The target was an HTH LytTR-type domain-containing protein from Bacilli.

Target sequence: MKLNIIWNKQKEKDCIDIISHPINQKLVTSWQNQWQQTTTLQAIQPTNQRTLLVALTEIEAIETMGHMSKIRLLSGNDLWLQKKLKELTYLESSGFYRINNSTILNIQQISAFSAGQHARLEVFTKNHQRYIVSRHYAKQIKEHLQ

Starting antibody Fv, numbered sequentially along each chain: VH: QVQLQESGPGLVKPSETLSLTCTVSGFSISKYTLHWVRQAPGKGLEWLGVIFGKSATFYNTPFTSRLTISVDTSKNQFSLKLSSVTAADTAVYYCARLQDDVILHWGQGTLVTVSS VL: EIVLTQSPDFQSVTPKEKVTITCRASQSVGDDLHWYQQKPDQSPKLLIKHASESVSGIPSRFSGSGSGTDFTLTINSLEAEDAATYYCQQDYSSTATFGQGTKLEIK

A model of the two together, with the target as the first chain:
Amino acid sequence: MKLNIIWNKQKEKDCIDIISHPINQKLVTSWQNQWQQTTTLQAIQPTNQRTLLVALTEIEAIETMGHMSKIRLLSGNDLWLQKKLKELTYLESSGFYRINNSTILNIQQISAFSAGQHARLEVFTKNHQRYIVSRHYAKQIKEHLQ
Amino acid sequence: QVQLQESGPGLVKPSETLSLTCTVSGFSISKYTLHWVRQAPGKGLEWLGVIFGKSATFYNTPFTSRLTISVDTSKNQFSLKLSSVTAADTAVYYCARLQDDVILHWGQGTLVTVSS
Amino acid sequence: EIVLTQSPDFQSVTPKEKVTITCRASQSVGDDLHWYQQKPDQSPKLLIKHASESVSGIPSRFSGSGSGTDFTLTINSLEAEDAATYYCQQDYSSTATFGQGTKLEIK
Repeated sequence: MKLNIIWNKQKEKDCIDIISHPINQKLVTSWQNQWQQTTTLQAIQPTNQRTLLVALTEIEAIETMGHMSKIRLLSGNDLWLQKKLKELTYLESSGFYRINNSTILNIQQISAFSAGQHARLEVFTKNHQRYIVSRHYAKQIKEHLQ
Repeated sequence: QVQLQESGPGLVKPSETLSLTCTVSGFSISKYTLHWVRQAPGKGLEWLGVIFGKSATFYNTPFTSRLTISVDTSKNQFSLKLSSVTAADTAVYYCARLQDDVILHWGQGTLVTVSS
Repeated sequence: EIVLTQSPDFQSVTPKEKVTITCRASQSVGDDLHWYQQKPDQSPKLLIKHASESVSGIPSRFSGSGSGTDFTLTINSLEAEDAATYYCQQDYSSTATFGQGTKLEIK
């Protein structure tokens, strides 16, 4: 089995196409299933205390909340996560980066940014939310936006 | 046996803060999501918000700027504070607890009247 | 916000008749819909959980059905003590909501 990778700057940044002979359908489906298993997060619904499996693509931000974290969904719902932000660094592979002491942001949701005071960065999301990236994180975040 | 009981002043003046306490027994307050619900006279039930543990809260949208829910685990109590009240906040206030992901246990309710 | 609309707002019925109360959600809530009974000057009481699941201590004449957006509470043989206001409630979203209520009177 050969794997050929073609880089094309004209493709959407959030899309990967796999083009193969139909005989490989089971193999490609197995890759897709493995990919999807790493793309969800377990969170608690506040009103019924039920654990939900949440797709990372539905999350705008994760914010500190006492001994726990709060997940802000694109839908406008908030969920509870029984982890502190420092336990979530593994989500960087999925586009979730710490931007200050209180917030991890899904950078795929950023629609605009501008320079802030004291080498900080202001970022704006597709849901019209504003976040401040502290000096410590600003260079890394700016590189991901480019 | 699980029990919840609301307490607090029955009369509050407009623009002041409404403050209620729910005293619980028969369970550990920190293990369950705890609710506040109110009912204006002759009206339906209105959900206000929830607390879990010491600080995990979520409030109904109209109340996000005025509502605070807190817990005192040493007293087995949780509390509601609603600032800047008006006559529209006159209601019976209930505290409630989940069991098996549904609200099952309710307090008796306490009437709070907002009047000059 | 998920709006729950009950029907009817009020119903006067004869003992031993079958009573049906409906609840319609503005968007799907799966089976995360619950029914409560409230008698005058009393706290709400859970009758049916998760659309159709029975609750311990509730008479078997109460049953629920439906999923998604359309739900029904049924009282198969009405008793005089069933005179009350009935509410549906959803907790599918992070904001819980109640229906406006259905007041049931006995003739």

Structures and outcomes alike came from computation, so read any effect on binding as a plausible estimate rather than a measurement.

## Design 1: VL D91N

The calculation favored VL D91N in CDR-L3 over the starting Fv, making it the parent for the next design. Both Asp and Asn made backbone hydrogen bonds with target Thr47 and Asn48, though Asn packed only against Thr47. VL Ser94 gained a backbone hydrogen bond to target Asn77, while VH Thr33 and His35 lost hydrogen bonds to target Gln49 and Thr47, respectively. The substitution removed a charge with little change in shape, but these mixed contacts did not explain the gain.

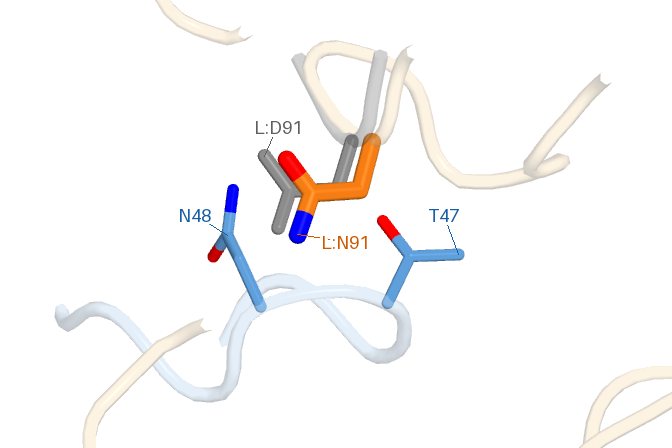
VL D91N, with the old side chain in gray, the new one in orange, and target Thr47 and Asn48 in blue. The close-ups each come from a single predicted structure, whose polar contacts are dashed; some don't hold up in repeat predictions, and the text doesn't count them.

## Design 2: VH T33F and D101Y

Together, VH T33F and D101Y were favored, and both were carried forward. In CDR-H1, Thr33 had touched target Gln49 and Trp80, and the larger Phe also reached Ile44 and Pro46. Backbone hydrogen bonds from VH positions 31 and 33 to target Gln49 disappeared. In CDR-H3, Tyr101 lay against target Gln49 and Arg50, replacing the Asp contact with Asn48 and salt bridge to Arg50.

An aromatic ring covering the target's hydrophobic Ile44, Pro46 and Trp80 plausibly outweighed the lost polar bonds, although this design could not separate the two substitutions.

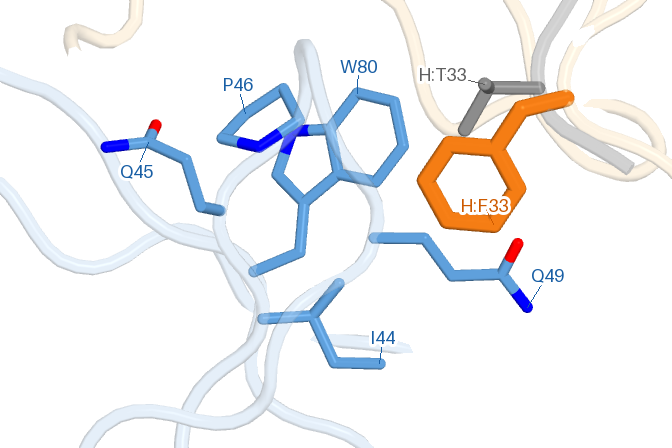
VH T33F with target Ile44, Gln45, Pro46, Gln49 and Trp80.

## Design 3: VH K54D

VH K54D made no appreciable difference to the calculation, so the parent stayed. The CDR-H2 Lys had no consistent partner on the target, and Asp only grazed target His67. The position was probably too peripheral for even a charge reversal to matter.

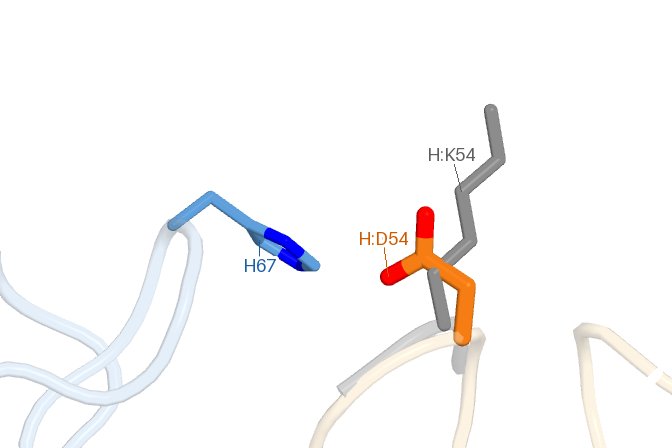
VH K54D beside target His67.

## Design 4: VL S94Y

The calculation was indifferent to VL S94Y in CDR-L3, and Ser was retained. Ser had hydrogen-bonded to target Gln45 and Asn77, whereas Tyr rested against both and extended to Leu73 and Leu79. Nearby, VL Ser93 picked up a backbone hydrogen bond to target Gln45. Broader packing may have roughly repaid the lost polar contacts.

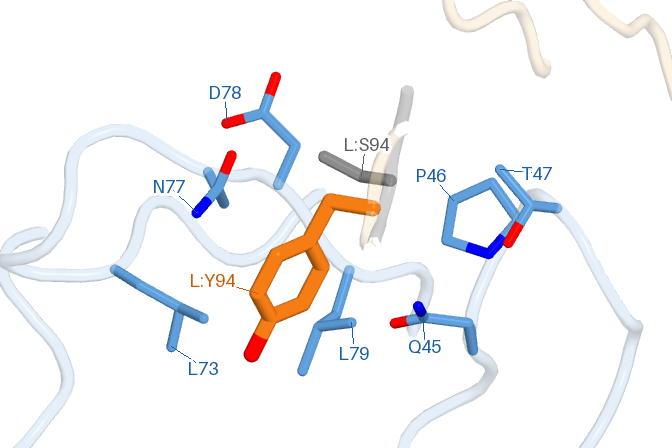
VL S94Y among target residues including Gln45, Leu73, Asn77 and Leu79.

## Design 5: VH Y101Q

VH Y101Q came out level with the parent and was not kept. Where Tyr had contacted target Gln49 and Arg50, Gln contacted Asn48 and Arg50 and hydrogen-bonded to the latter. A flexible amide apparently served this polar patch as well as an aromatic ring.

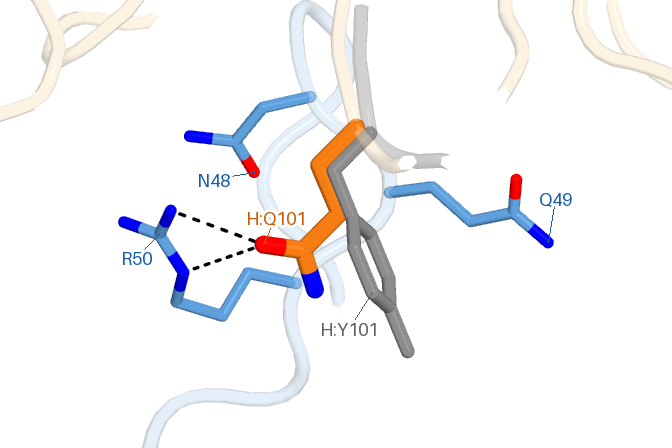
VH Y101Q with target Asn48, Gln49 and Arg50.

## Design 6: VH T57R

Neither favored nor disfavored, VH T57R in CDR-H2 was left behind. Thr and Arg both merely brushed target Met65 and Trp80, so the extra length and positive charge found no new partner.

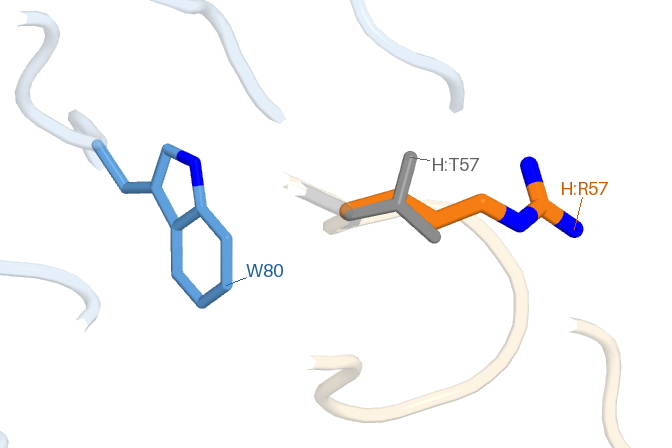
VH T57R near target Trp80.

## Design 7: VH A56H

VH A56H was disfavored by the calculation and dropped. The small CDR-H2 Ala sat against target Met65 and Trp80, and His kept those contacts while adding Met68. Touching more of the target did not help, perhaps because a bulkier, polar ring fitted this hydrophobic surface less comfortably than a methyl group.

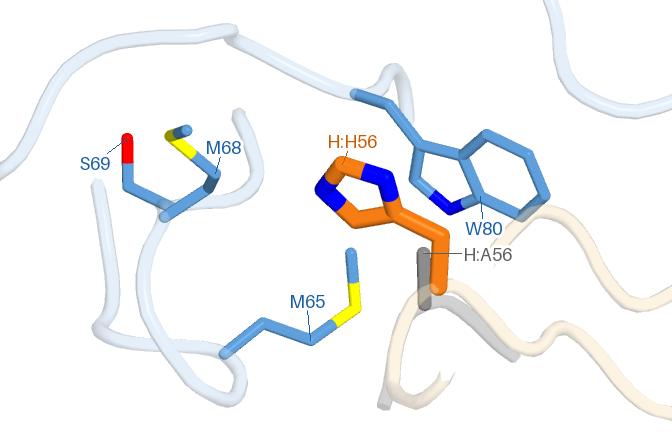
VH A56H with target Met65, Met68, Ser69 and Trp80.

## Design 8: VH F58Q

VH F58Q was favored by the calculation and joined the parent. This CDR-H2 Phe had packed against target Pro46, Asp78 and Trp80. Gln gave up Trp80, kept the other contacts, and formed hydrogen bonds with target Lys70 and Asp78. VH Thr57 also gained a backbone hydrogen bond to that Lys, and VL Ser94 regained contact with target Pro46.

An amide can accept a hydrogen bond from Lys and donate one to Asp. Phe can do neither, which probably made Gln the better match for this charged edge of the hydrophobic patch.

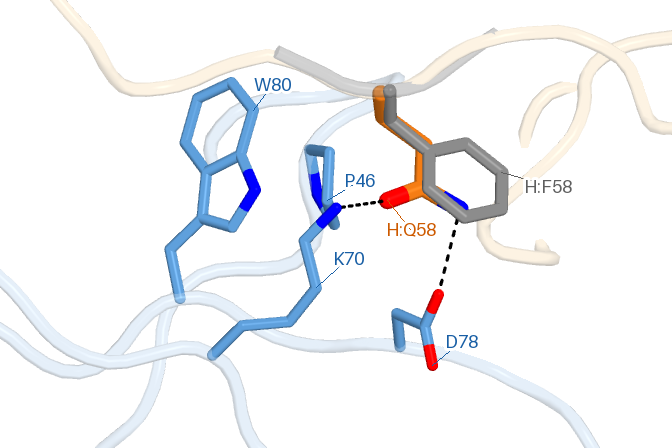
VH F58Q with target Pro46, Lys70, Asp78 and Trp80.

## Design 9: VL G30S and D32Y

Pairing VL G30S with D32Y in CDR-L1 left the prediction essentially unchanged, and neither was adopted. Position 30 made no lasting target contact as Gly or Ser. At position 32, a salt bridge to target Arg50 gave way to Tyr packing against Asn48 and Arg50. VL His50 lost its hydrogen bond to that Arg, and VH His35 lost contact with target Thr47. The ring's added surface may have offset these losses.

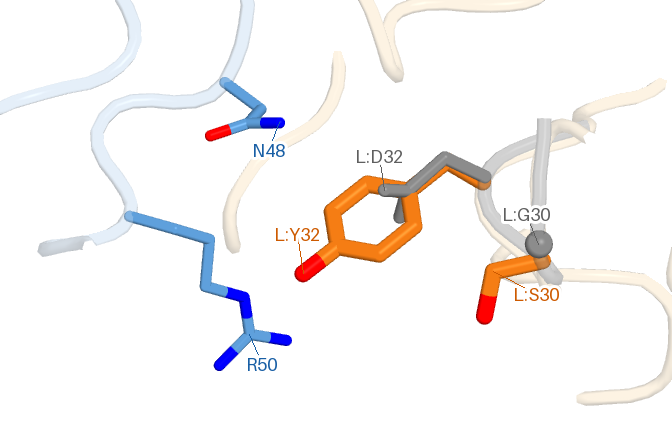
VL D32Y and G30S with target Asn48 and Arg50.

## Design 10: VH S55F and VL S93H

The calculation showed no preference for VH S55F with VL S93H, so the parent stood. In CDR-H2, Ser55 had skimmed target Met65, Gly66 and His67, while Phe settled against Gly66. In CDR-L3, His93 preserved the backbone hydrogen bond to target Thr47 and added packing and a hydrogen bond with Asn77. Why these additions brought no predicted benefit was unclear.

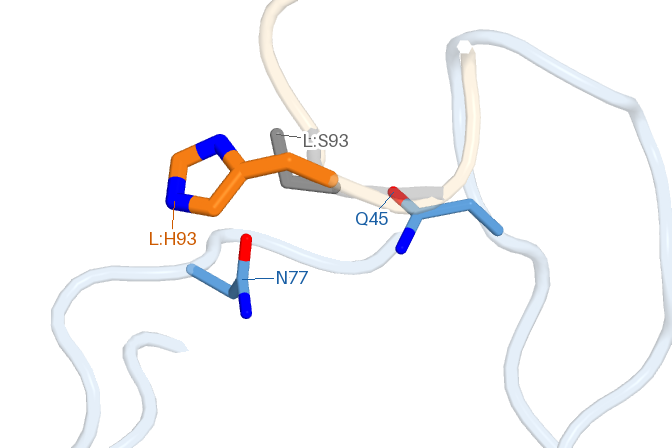
VL S93H with target Gln45 and Asn77.

## Design 11: VH F33Y

VH F33Y was neutral in the calculation, and Phe remained. Both rings covered target Ile44, Pro46, Gln49 and Trp80, although with Tyr, VL Ser94 lost contact with target Pro46. The hydroxyl found no hydrogen-bonding partner on the target, suggesting that the shared ring was the useful feature.

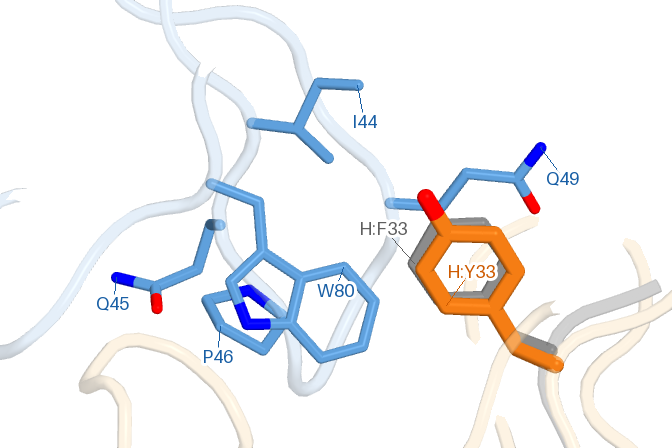
VH F33Y with target Ile44, Gln45, Pro46, Gln49 and Trp80.

## Design 12: VH Y101S

With VH Y101S, the result again matched the parent, which was retained. Ser exchanged the ring's contacts with target Gln49 and Arg50 for contact with Asn48 and a hydrogen bond to its backbone. VH His35 no longer touched target Thr47, and VL His50 lost its hydrogen bond to target Arg50. Tolerance of so small a residue suggested that this position did not need bulk.

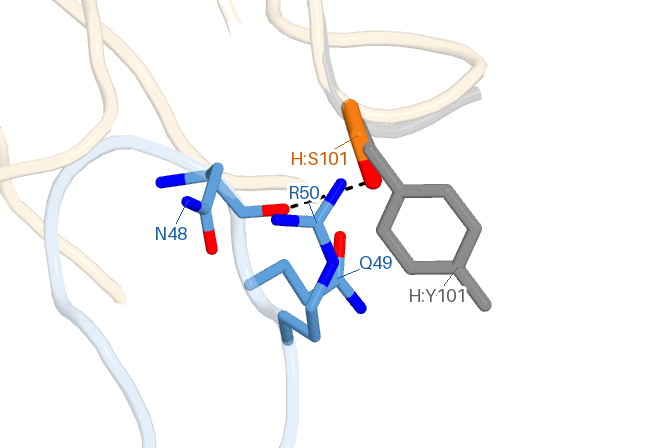
VH Y101S with target Asn48, Gln49 and Arg50.

## Design 13: VH Y101D and VL A96V

The reversion VH Y101D, combined with VL A96V, was neither favored nor disfavored and went no further. Asp recovered its contact with target Asn48 and its salt bridge to Arg50. In CDR-L3, Val96 packed against target Thr47, which Ala had scarcely reached. Elsewhere, VH Asp100 gained a backbone hydrogen bond to target Gln49, while VH His35, VH Ala56 and VL His50 lost contacts.

Alongside the Gln and Ser results, this pointed to VH T33F as the likelier source of the gain in design 2, though the accompanying Val prevented a clean test.

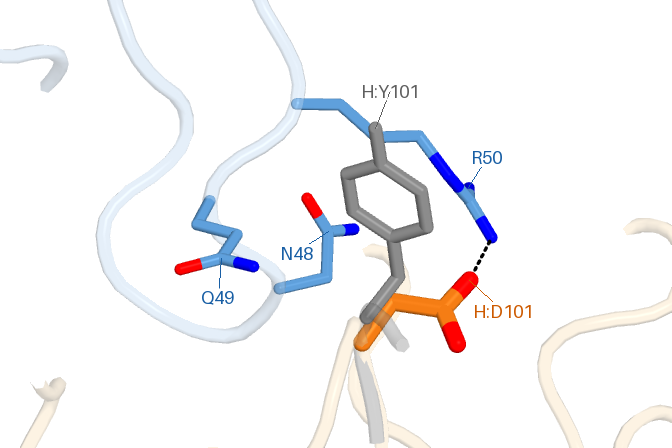
VH Y101D with target Asn48, Gln49 and Arg50.

## Design 14: VL N91D and Y92F

VL N91D plus Y92F fared about the same as the parent, and neither was kept. Position 91 retained its packing and backbone hydrogen bonds with target Thr47 and Asn48, and position 92 its backbone hydrogen bond with target Gln45. Such bonds often survive swaps between similarly shaped side chains. The earlier advantage of Asn may therefore have depended on context, or been masked here by Phe.

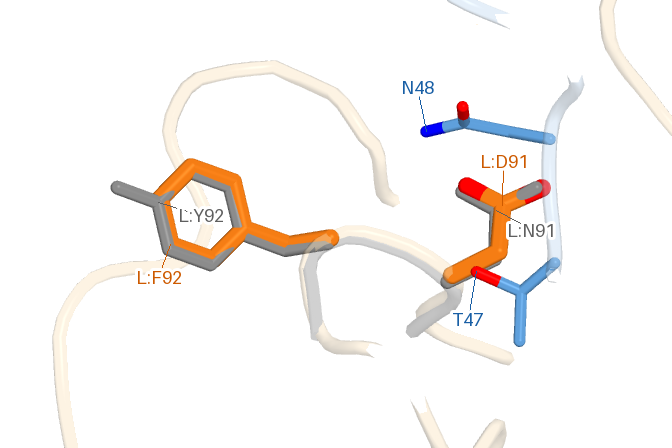
VL N91D and Y92F with target Thr47 and Asn48.

## Design 15: VH L98H and VL N91Y

The calculation strongly disfavored VH L98H with VL N91Y, and the pair was discarded. In the parent, CDR-H3 Leu98 lay against target Asn48 and Gln49, while CDR-L3 Asn91 held target Thr47 and Asn48. The variant could not be placed reliably on the target, leaving no new contacts to interpret. Rings introduced around target Asn48 may have crowded that loop, but either substitution could have been responsible.

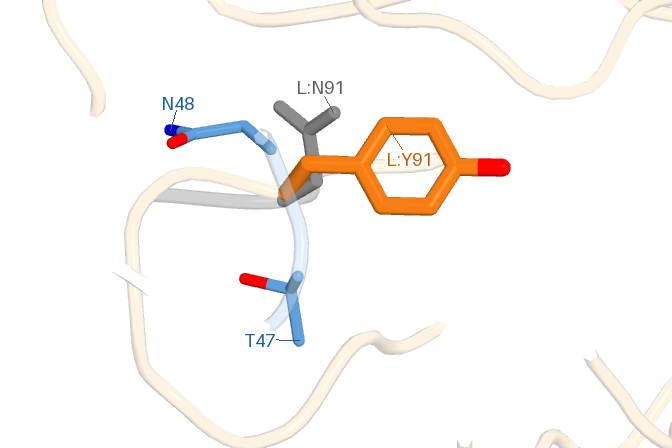
VL N91Y with target Thr47 and Asn48.

## The overall best design and its lessons

Design 8 was the best overall, carrying VL D91N and VH T33F, F58Q and D101Y. The calculation favored it over the starting Fv by a wide margin, and its interface was predicted with confidence.

Final sequence: VH: QVQLQESGPGLVKPSETLSLTCTVSGFSISKYFLHWVRQAPGKGLEWLGVIFGKSATQYNTPFTSRLTISVDTSKNQFSLKLSSVTAADTAVYYCARLQDYVILHWGQGTLVTVSS VL: EIVLTQSPDFQSVTPKEKVTITCRASQSVGDDLHWYQQKPDQSPKLLIKHASESVSGIPSRFSGSGSGTDFTLTINSLEAEDAATYYCQQNYSSTATFGQGTKLEIK

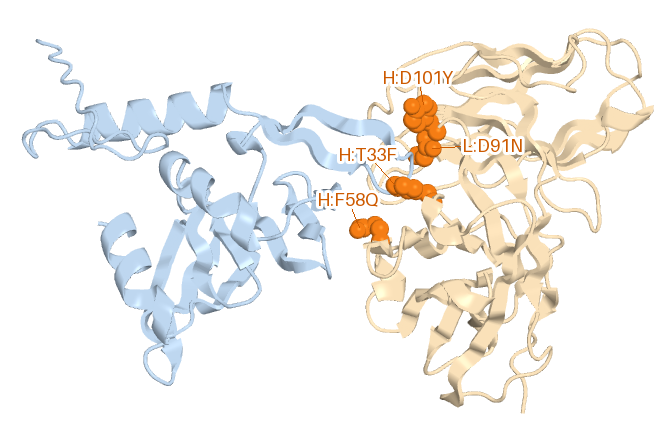
The final complex, with the target in pale blue, the binder in pale orange, and side chains that differ from the start as orange spheres.

The predictions favored an aromatic ring, Phe or Tyr, at VH 33 over target Ile44, Pro46 and Trp80, with VH Val50, Phe52 and a small Ala56 also surrounding that Trp. At VH 58 they preferred an amide able to hydrogen-bond with target Lys70 and Asp78. VL 91 to 94 held target Gln45, Thr47 and Asn48 largely through backbone hydrogen bonds, with a compact Asn, or in one context Asp, at VL 91.

Around target Arg50, VH 101 and VL 32 tolerated varied chemistry, while substitutions at VH 54, 55 and 57 offered no predicted gain. The changes to avoid were His at VH 56 and, above all, the combination of VH His98 and VL Tyr91 beside the target's Thr47 and Asn48 loop.